Client: The target is a DUF2913 family protein from Enterobacterales: MTEQNDLFRLTYALETAKDMHWNYRLLSDREWSGRNAVALSAGVNGIYLSRANLDVAFDDSGRQINPLTARLTGNVAGVMKLFNRCGWQAEPESGASLPHQYSLMARQGVPGKGD

The starting nanobody, numbered sequentially along its chain, is: DVQLVESGGGLVQAGGSLRLSCAASGFKFSEYFMYWGRQAPGKGREWVSGITMSRGARYYASSVKGRFTISRDNAKNTLYLQMNNLKPEDTALYYCAPMSSEFSDSGKPPQYWGQGTQVTVSS

Consultant: All the structures and binding outcomes here are computed, not measured.

Client: The first candidate has Y32→N and E102→D in the binder. How does it fare?

Consultant: Y32 in CDR1 rests against target R51, while E102 in CDR3 forms a salt bridge with that arginine and sits near the like-charged target E31. The pair is predicted to weaken binding. No reliable pose emerges, though both shorter side chains may struggle to reach R51. The starting design stays as the template, the best design so far.

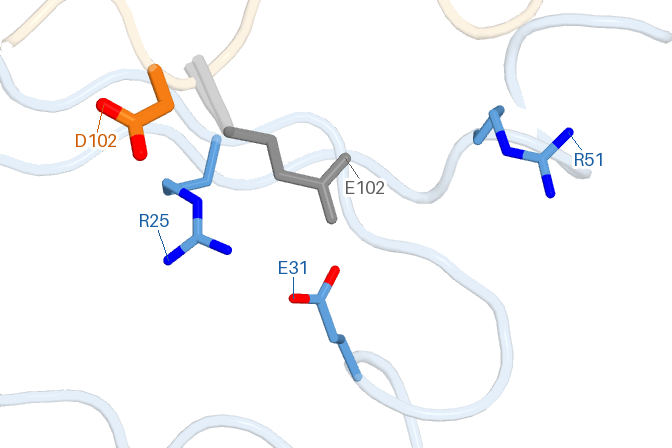
E102→D near target R25, E31 and R51, with the old side chain gray, the new one orange and target residues blue. Only one of the repeated predictions is pictured each time, with dashes for its possible hydrogen bonds; the text counts only contacts that most of the models share.

Client: What about M53→Y with Y59→I?

Consultant: Both are in CDR2, where M53 lies against target R51 and D55, and Y59 covers the target's helical L7, F8 and T11. Predicted binding is far weaker. The binder cannot be placed with confidence, and the two effects cannot be separated.

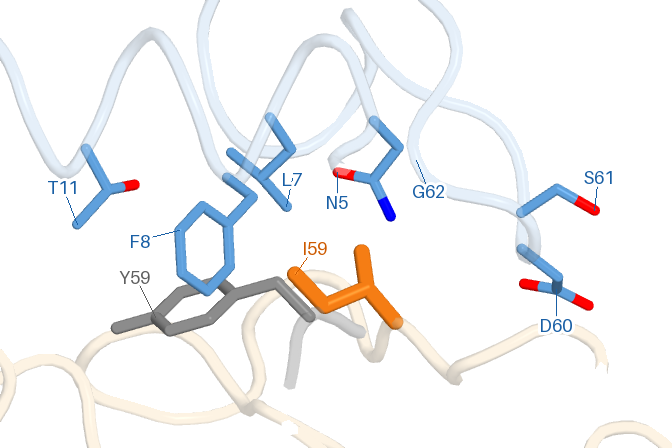
Y59→I with target residues including L7, F8 and T11.

Client: And M53→P alone?

Consultant: Replacing the methionine that meets target R51 and D55 is expected to hurt badly. There is no dependable pose, but proline removes a long side chain and constrains the backbone, either of which could spoil the fit of CDR2.

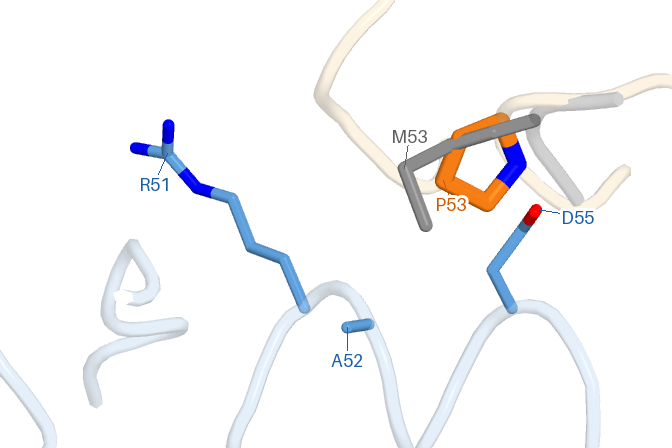
M53→P beside target R51, A52 and D55.

Client: What do E31→D and S54→K do together?

Consultant: The binder's E31, in CDR1, only grazes target R51, and S54 in CDR2 hydrogen-bonds to target D55 through both backbone and side chain. This candidate is predicted to improve binding and becomes the template. D31 still just brushes R51, K54 makes little contact with D55, and binder F33 loses its packing against target L54. A lysine near an aspartate may be electrostatically favorable, but the contacts do not explain the gain.

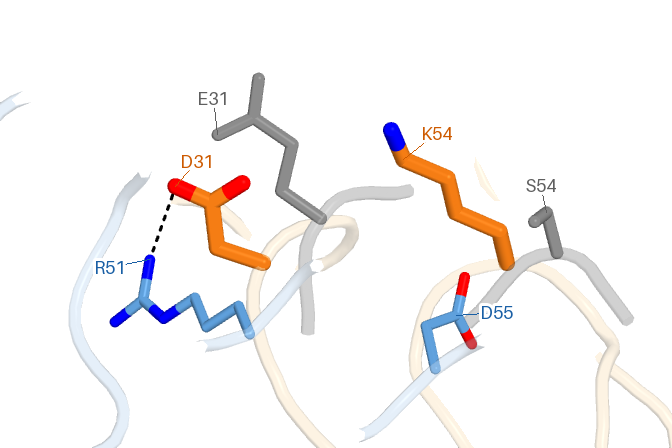
E31→D and S54→K with target R51 and D55.

Client: How about F103→Y and P109→D, in CDR3?

Consultant: Neither original residue has a consistent contact with the target. Predicted binding is stronger, so both substitutions join the template. D109 forms a salt bridge with K18 on a target helix, and the binder's framework W47 gains packing against target Y12. Y103 still has no steady partner, which makes the new charge pair the likelier cause, although no candidate isolates it.

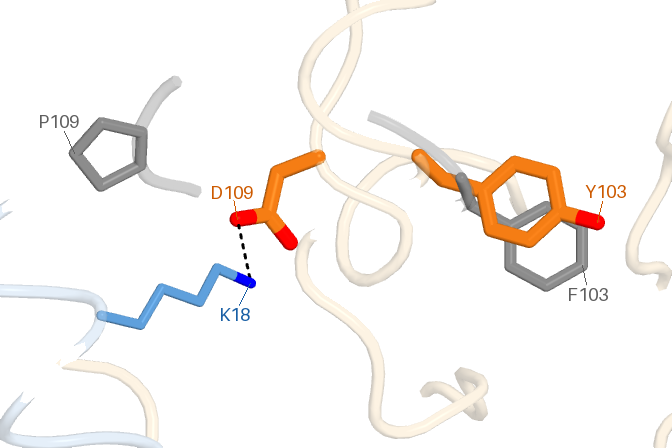
P109→D and F103→Y with target K18, the old binder laid onto the new pose.

Client: Suppose we make K54→H and R58→H.

Consultant: These CDR2 residues bond through their backbones, K54 to target D55 and R58 to target N5 and D60. The change is predicted to impair binding. Those bonds all survive, and H58 even adds one to the backbone of D60, so the contacts give no explanation. Losing two positive charges near target aspartates may be the cost.

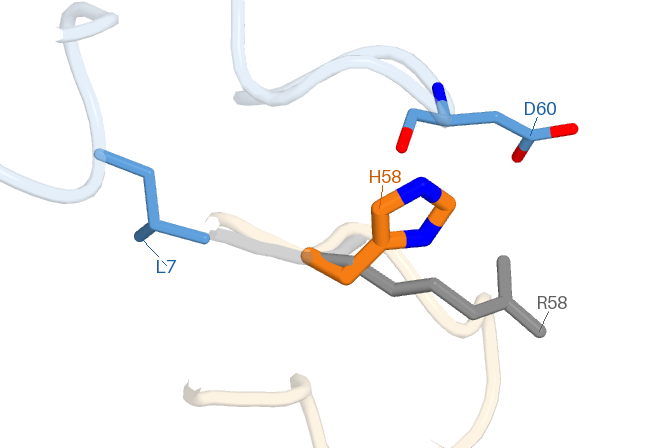
R58→H alongside target L7 and D60.

Client: What happens with F33→I?

Consultant: In the current template, this CDR1 ring leans on target L7 and L54. The substitution is predicted to strengthen binding and is carried forward. I33 only skims target T11, L26 and L54, but binder D31 now packs against target R51 and forms a salt bridge with it. The smaller side chain perhaps lets CDR1 settle closer to that arginine.

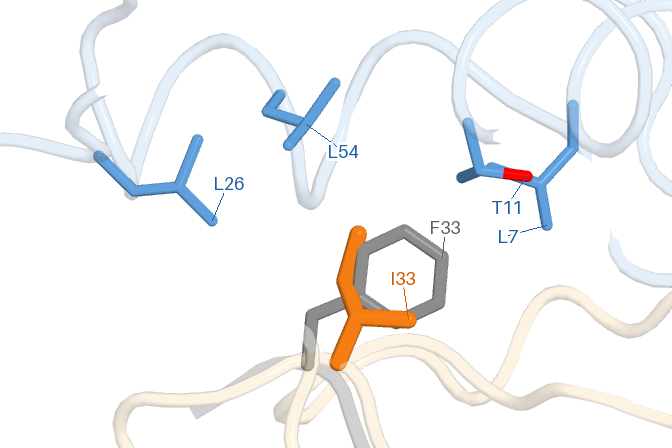
F33→I among target L7, T11, L26 and L54.

Client: And K54→N with R55→N?

Consultant: Both backbones hydrogen-bond to target D55. R55, also in CDR2, lies against that aspartate and bonds to the backbone of target V56. Predicted binding is much weaker. The asparagines keep the D55 contacts, but N55 bonds to the backbone of target F58 in place of V56, and binder M53 loses its backbone bond to D55. Again, removing two positive charges beside an acidic surface may matter.

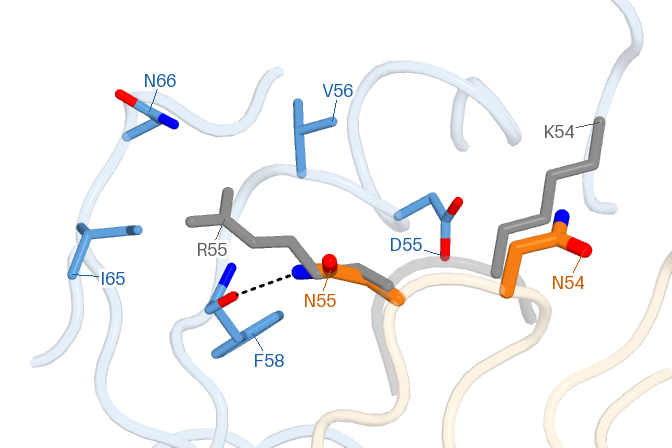
R55→N and K54→N with target residues including D55, V56 and F58.

Client: What does M53→Y do by itself?

Consultant: M53 fits against target R51 and D55 and makes that backbone bond to D55. Tyrosine is predicted to impair binding severely, and no trustworthy pose results. Taken with the proline candidate, this suggests the site suits a flexible, unbranched side chain better than a ring.

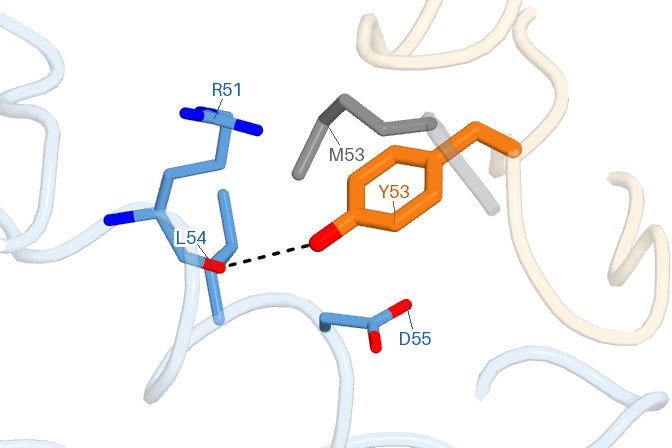
M53→Y next to target R51, L54 and D55.

Client: How does A57→T fare?

Consultant: The binder's A57, in CDR2, sets its methyl group against target F58. Threonine is expected to hurt greatly. The placement is too uncertain to read contacts from, but there may be no room for a branched side chain.

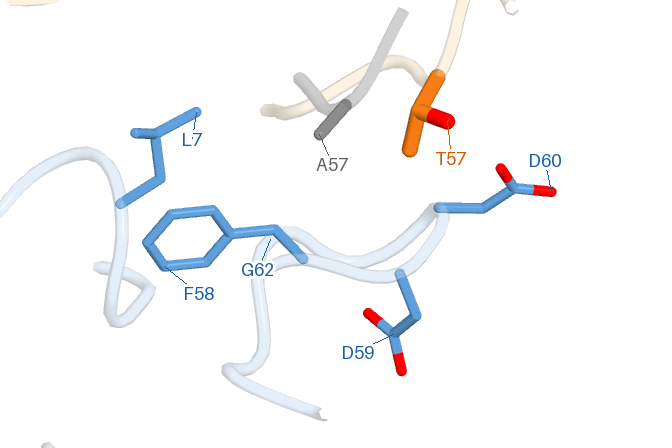
A57→T with target residues including L7, F58 and D60.

Client: What about R55→K?

Consultant: R55 has its packing and backbone bond with target D55, plus the bond to the backbone of target V56. Predicted binding is about the same, and the template keeps arginine. K55 holds the D55 contacts and bonds to the backbone of target F58. Binder D31 loses a backbone bond to target R51, and binder E102 a salt bridge to target R25. Retaining a long, positive side chain may be what counts here.

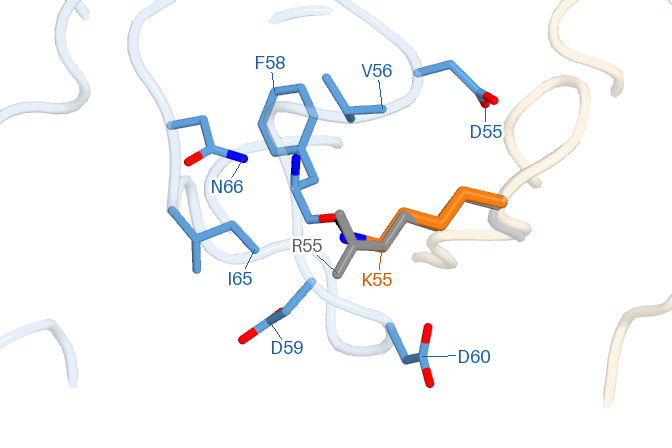
R55→K near target residues including D55, V56 and F58.

Client: Take R58→F together with E102→A.

Consultant: R58 makes backbone bonds to target N5 and D60, and E102 now rests on the target's strand residue R25, forming a salt bridge. The combination is predicted to weaken binding sharply, leaving no credible pose. Alanine cannot supply that charge pair, but the phenylalanine may also contribute.

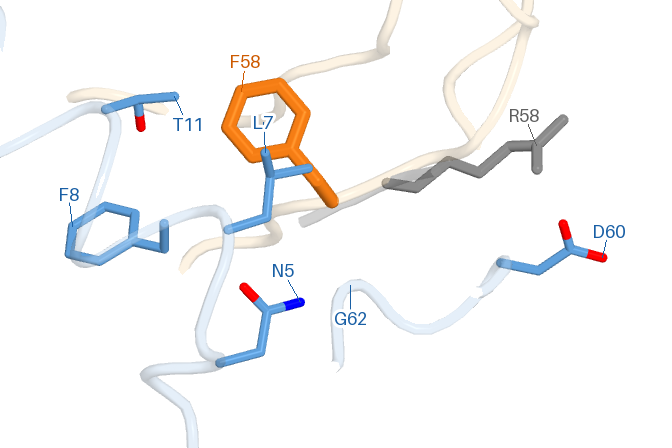
R58→F near target N5, L7 and D60, the variant laid onto the earlier design's pose.

Client: And A57→L with Y59→F?

Consultant: Binder A57 touches target F58, and Y59 touches target L7 and F8. Predicted binding is far weaker. The pose shifts, with L57 against target L7 and D60, and F59 against L7, F8 and T11. Binder R55 and M99 gain contacts, including a salt bridge from R55 to D60, but binder T52 leaves L7, and M53 and K54 lose their backbone bonds to target D55. Crowding at position 57 would fit the threonine result, though Y59→F may share the responsibility.

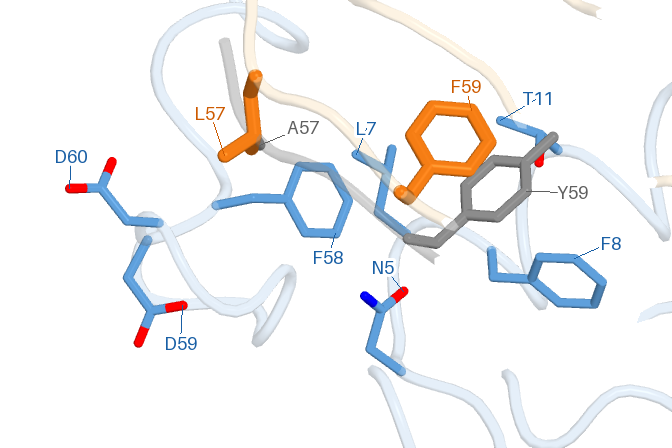
Y59→F and A57→L with target residues including L7, F8, F58 and D60.

Client: What is the effect of M99→K?

Consultant: M99 in CDR3 lies along T11, L14 and E15 of a target helix. Lysine is predicted to impair binding heavily. No pose is reliable, but burying a charge against this partly nonpolar patch probably costs more than the nearby glutamate can repay.

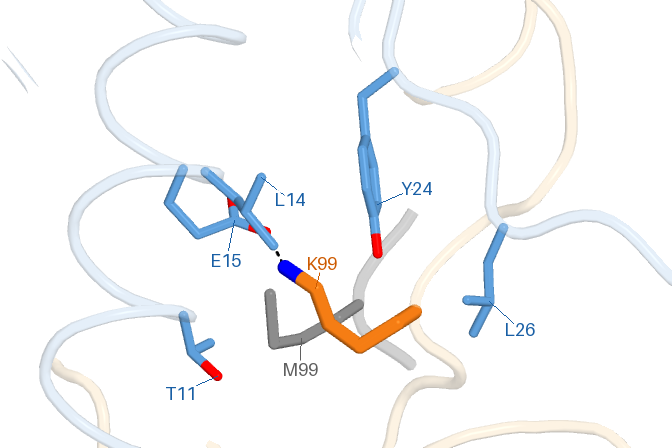
M99→K among target T11, L14, E15, Y24 and L26.

Client: How about K54→H paired with S101→Y?

Consultant: K54 has its backbone bond to target D55. S101 in CDR3 nestles against target K18 and Y24 and bonds to the backbone of Y24. The pair is expected to hurt considerably. H54 keeps its bond and packs against D55, whereas Y101 hardly meets Y24. Binder S100 gains packing with Y24 but loses its backbone bond to K18. Tyrosine may be too large for the serine's niche, and the lost charge at 54 could add to that.

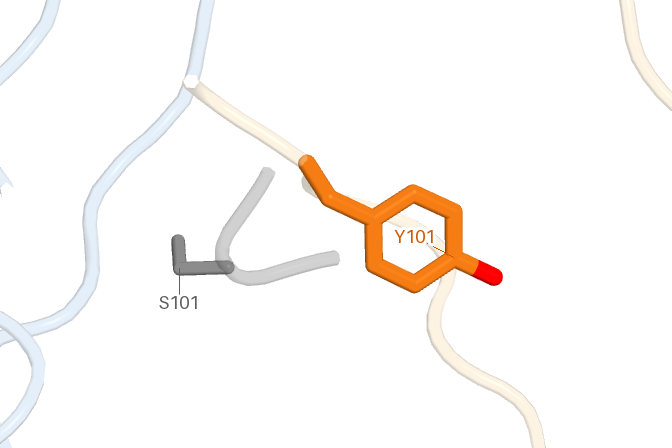
S101→Y, the old binder laid onto the new pose, with no target residue near enough to draw.

Client: What if R58→F comes with S101→M?

Consultant: R58 bonds to target N5 and D60, and S101 engages target K18 and Y24. Here predicted binding is much weaker. The binder shifts, and both new residues make only glancing contacts. Binder S100 gains packing with Y24, but T52 loses target L7, and M53 and K54 lose their backbone bonds to target D55. Bulk at 101 is again a plausible cause, though neither substitution appears alone.

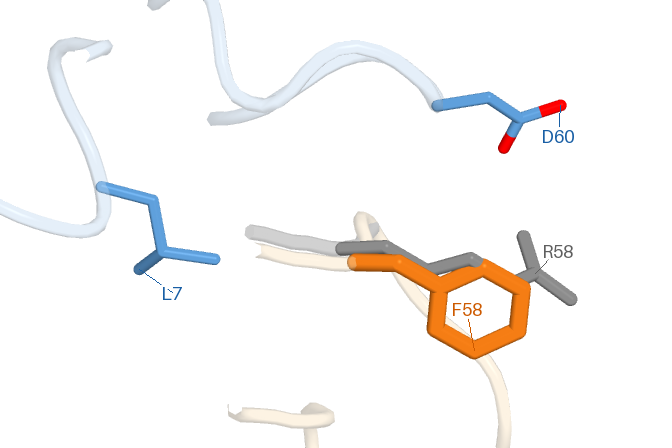
R58→F beside target L7 and D60.

Client: And T52→R?

Consultant: T52 in CDR2 sits against target L7. Arginine is predicted to weaken binding drastically. With no convincing pose, I can only infer that a long, charged side chain fits poorly in a compact site beside a leucine.

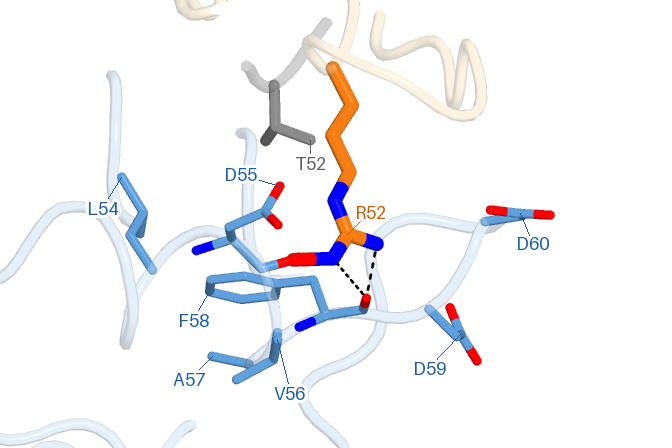
T52→R with target residues L54 through D60.

Client: What do R55→W and S100→W do?

Consultant: R55 engages target D55 and V56, while the backbone of S100 in CDR3 bonds to target K18 and Y24. Together they are expected to hurt a great deal. The pose is uncertain, and either large ring might obstruct the close approach that backbone hydrogen bonds need.

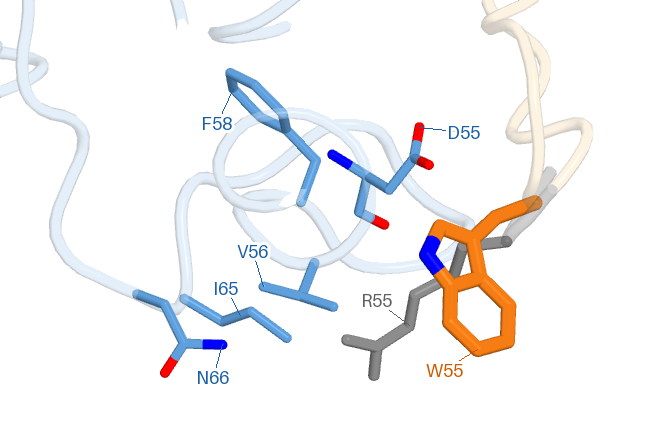
R55→W near target residues including D55, V56 and F58.

Client: How does R58→T compare?

Consultant: R58 contributes the backbone bonds to target N5 and D60. Predicted binding is essentially unchanged, so the template stays. T58 keeps both bonds, binder R55 gains one to the backbone of target F58, and binder A57 loses its packing there. Since position 58 bonds through its main chain, the arginine side chain appears dispensable.

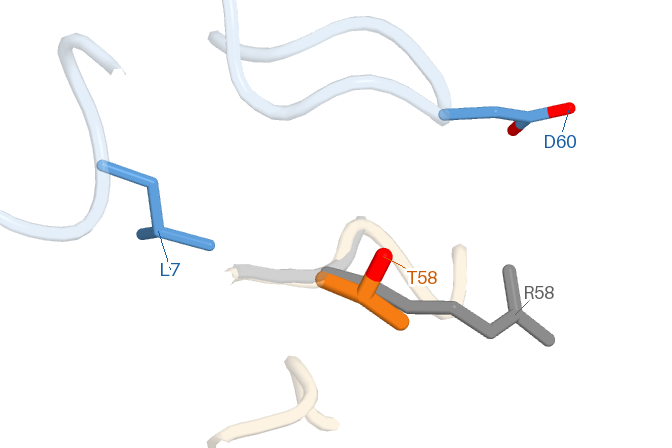
R58→T with target L7 and D60.

Client: Which design is best overall?

Consultant: It is the template carrying E31→D, F33→I, S54→K, F103→Y and P109→D. Its modelled interface is confident, and its predicted binding is far stronger than the starting design's: DVQLVESGGGLVQAGGSLRLSCAASGFKFSDYIMYWGRQAPGKGREWVSGITMKRGARYYASSVKGRFTISRDNAKNTLYLQMNNLKPEDTALYYCAPMSSEYSDSGKDPQYWGQGTQVTVSS

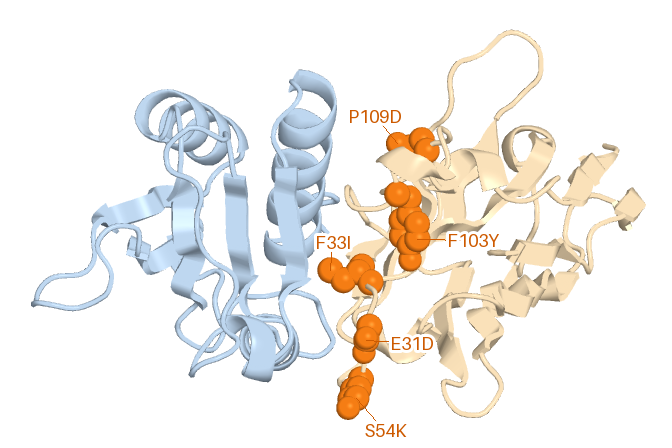
The final complex, with the target pale blue, the binder pale orange and side chains that differ from the start as orange spheres.

Client: So what does this target want from a binder?

Consultant: The predictions favor a closely fitted CDR2, with the backbones of binder residues 53 to 55 bonding to target D55, and that of 58 to target N5 and D60. They favor compact T52 and A57, flexible M53, and probably positive charge at 54 and 55. Lysine or arginine serves at 55, and threonine or arginine at 58.

Along the target helix from L7 to E15, the binder's aromatic W47 and Y59 and nonpolar M99 supply the packing. Acidic side chains at binder positions 31, 102 and 109 pair with target R51, R25 and K18, respectively. Isoleucine is preferred to phenylalanine at 33, and small serines at 100 and 101 hold CDR3 against target K18 and Y24.

The predictions argue against arginine at 52, proline or tyrosine at 53, larger residues at 57 and lysine at 99. Bulk at 55, 100 or 101 and phenylalanine at 58 also look unfavorable, though that evidence comes only from paired substitutions.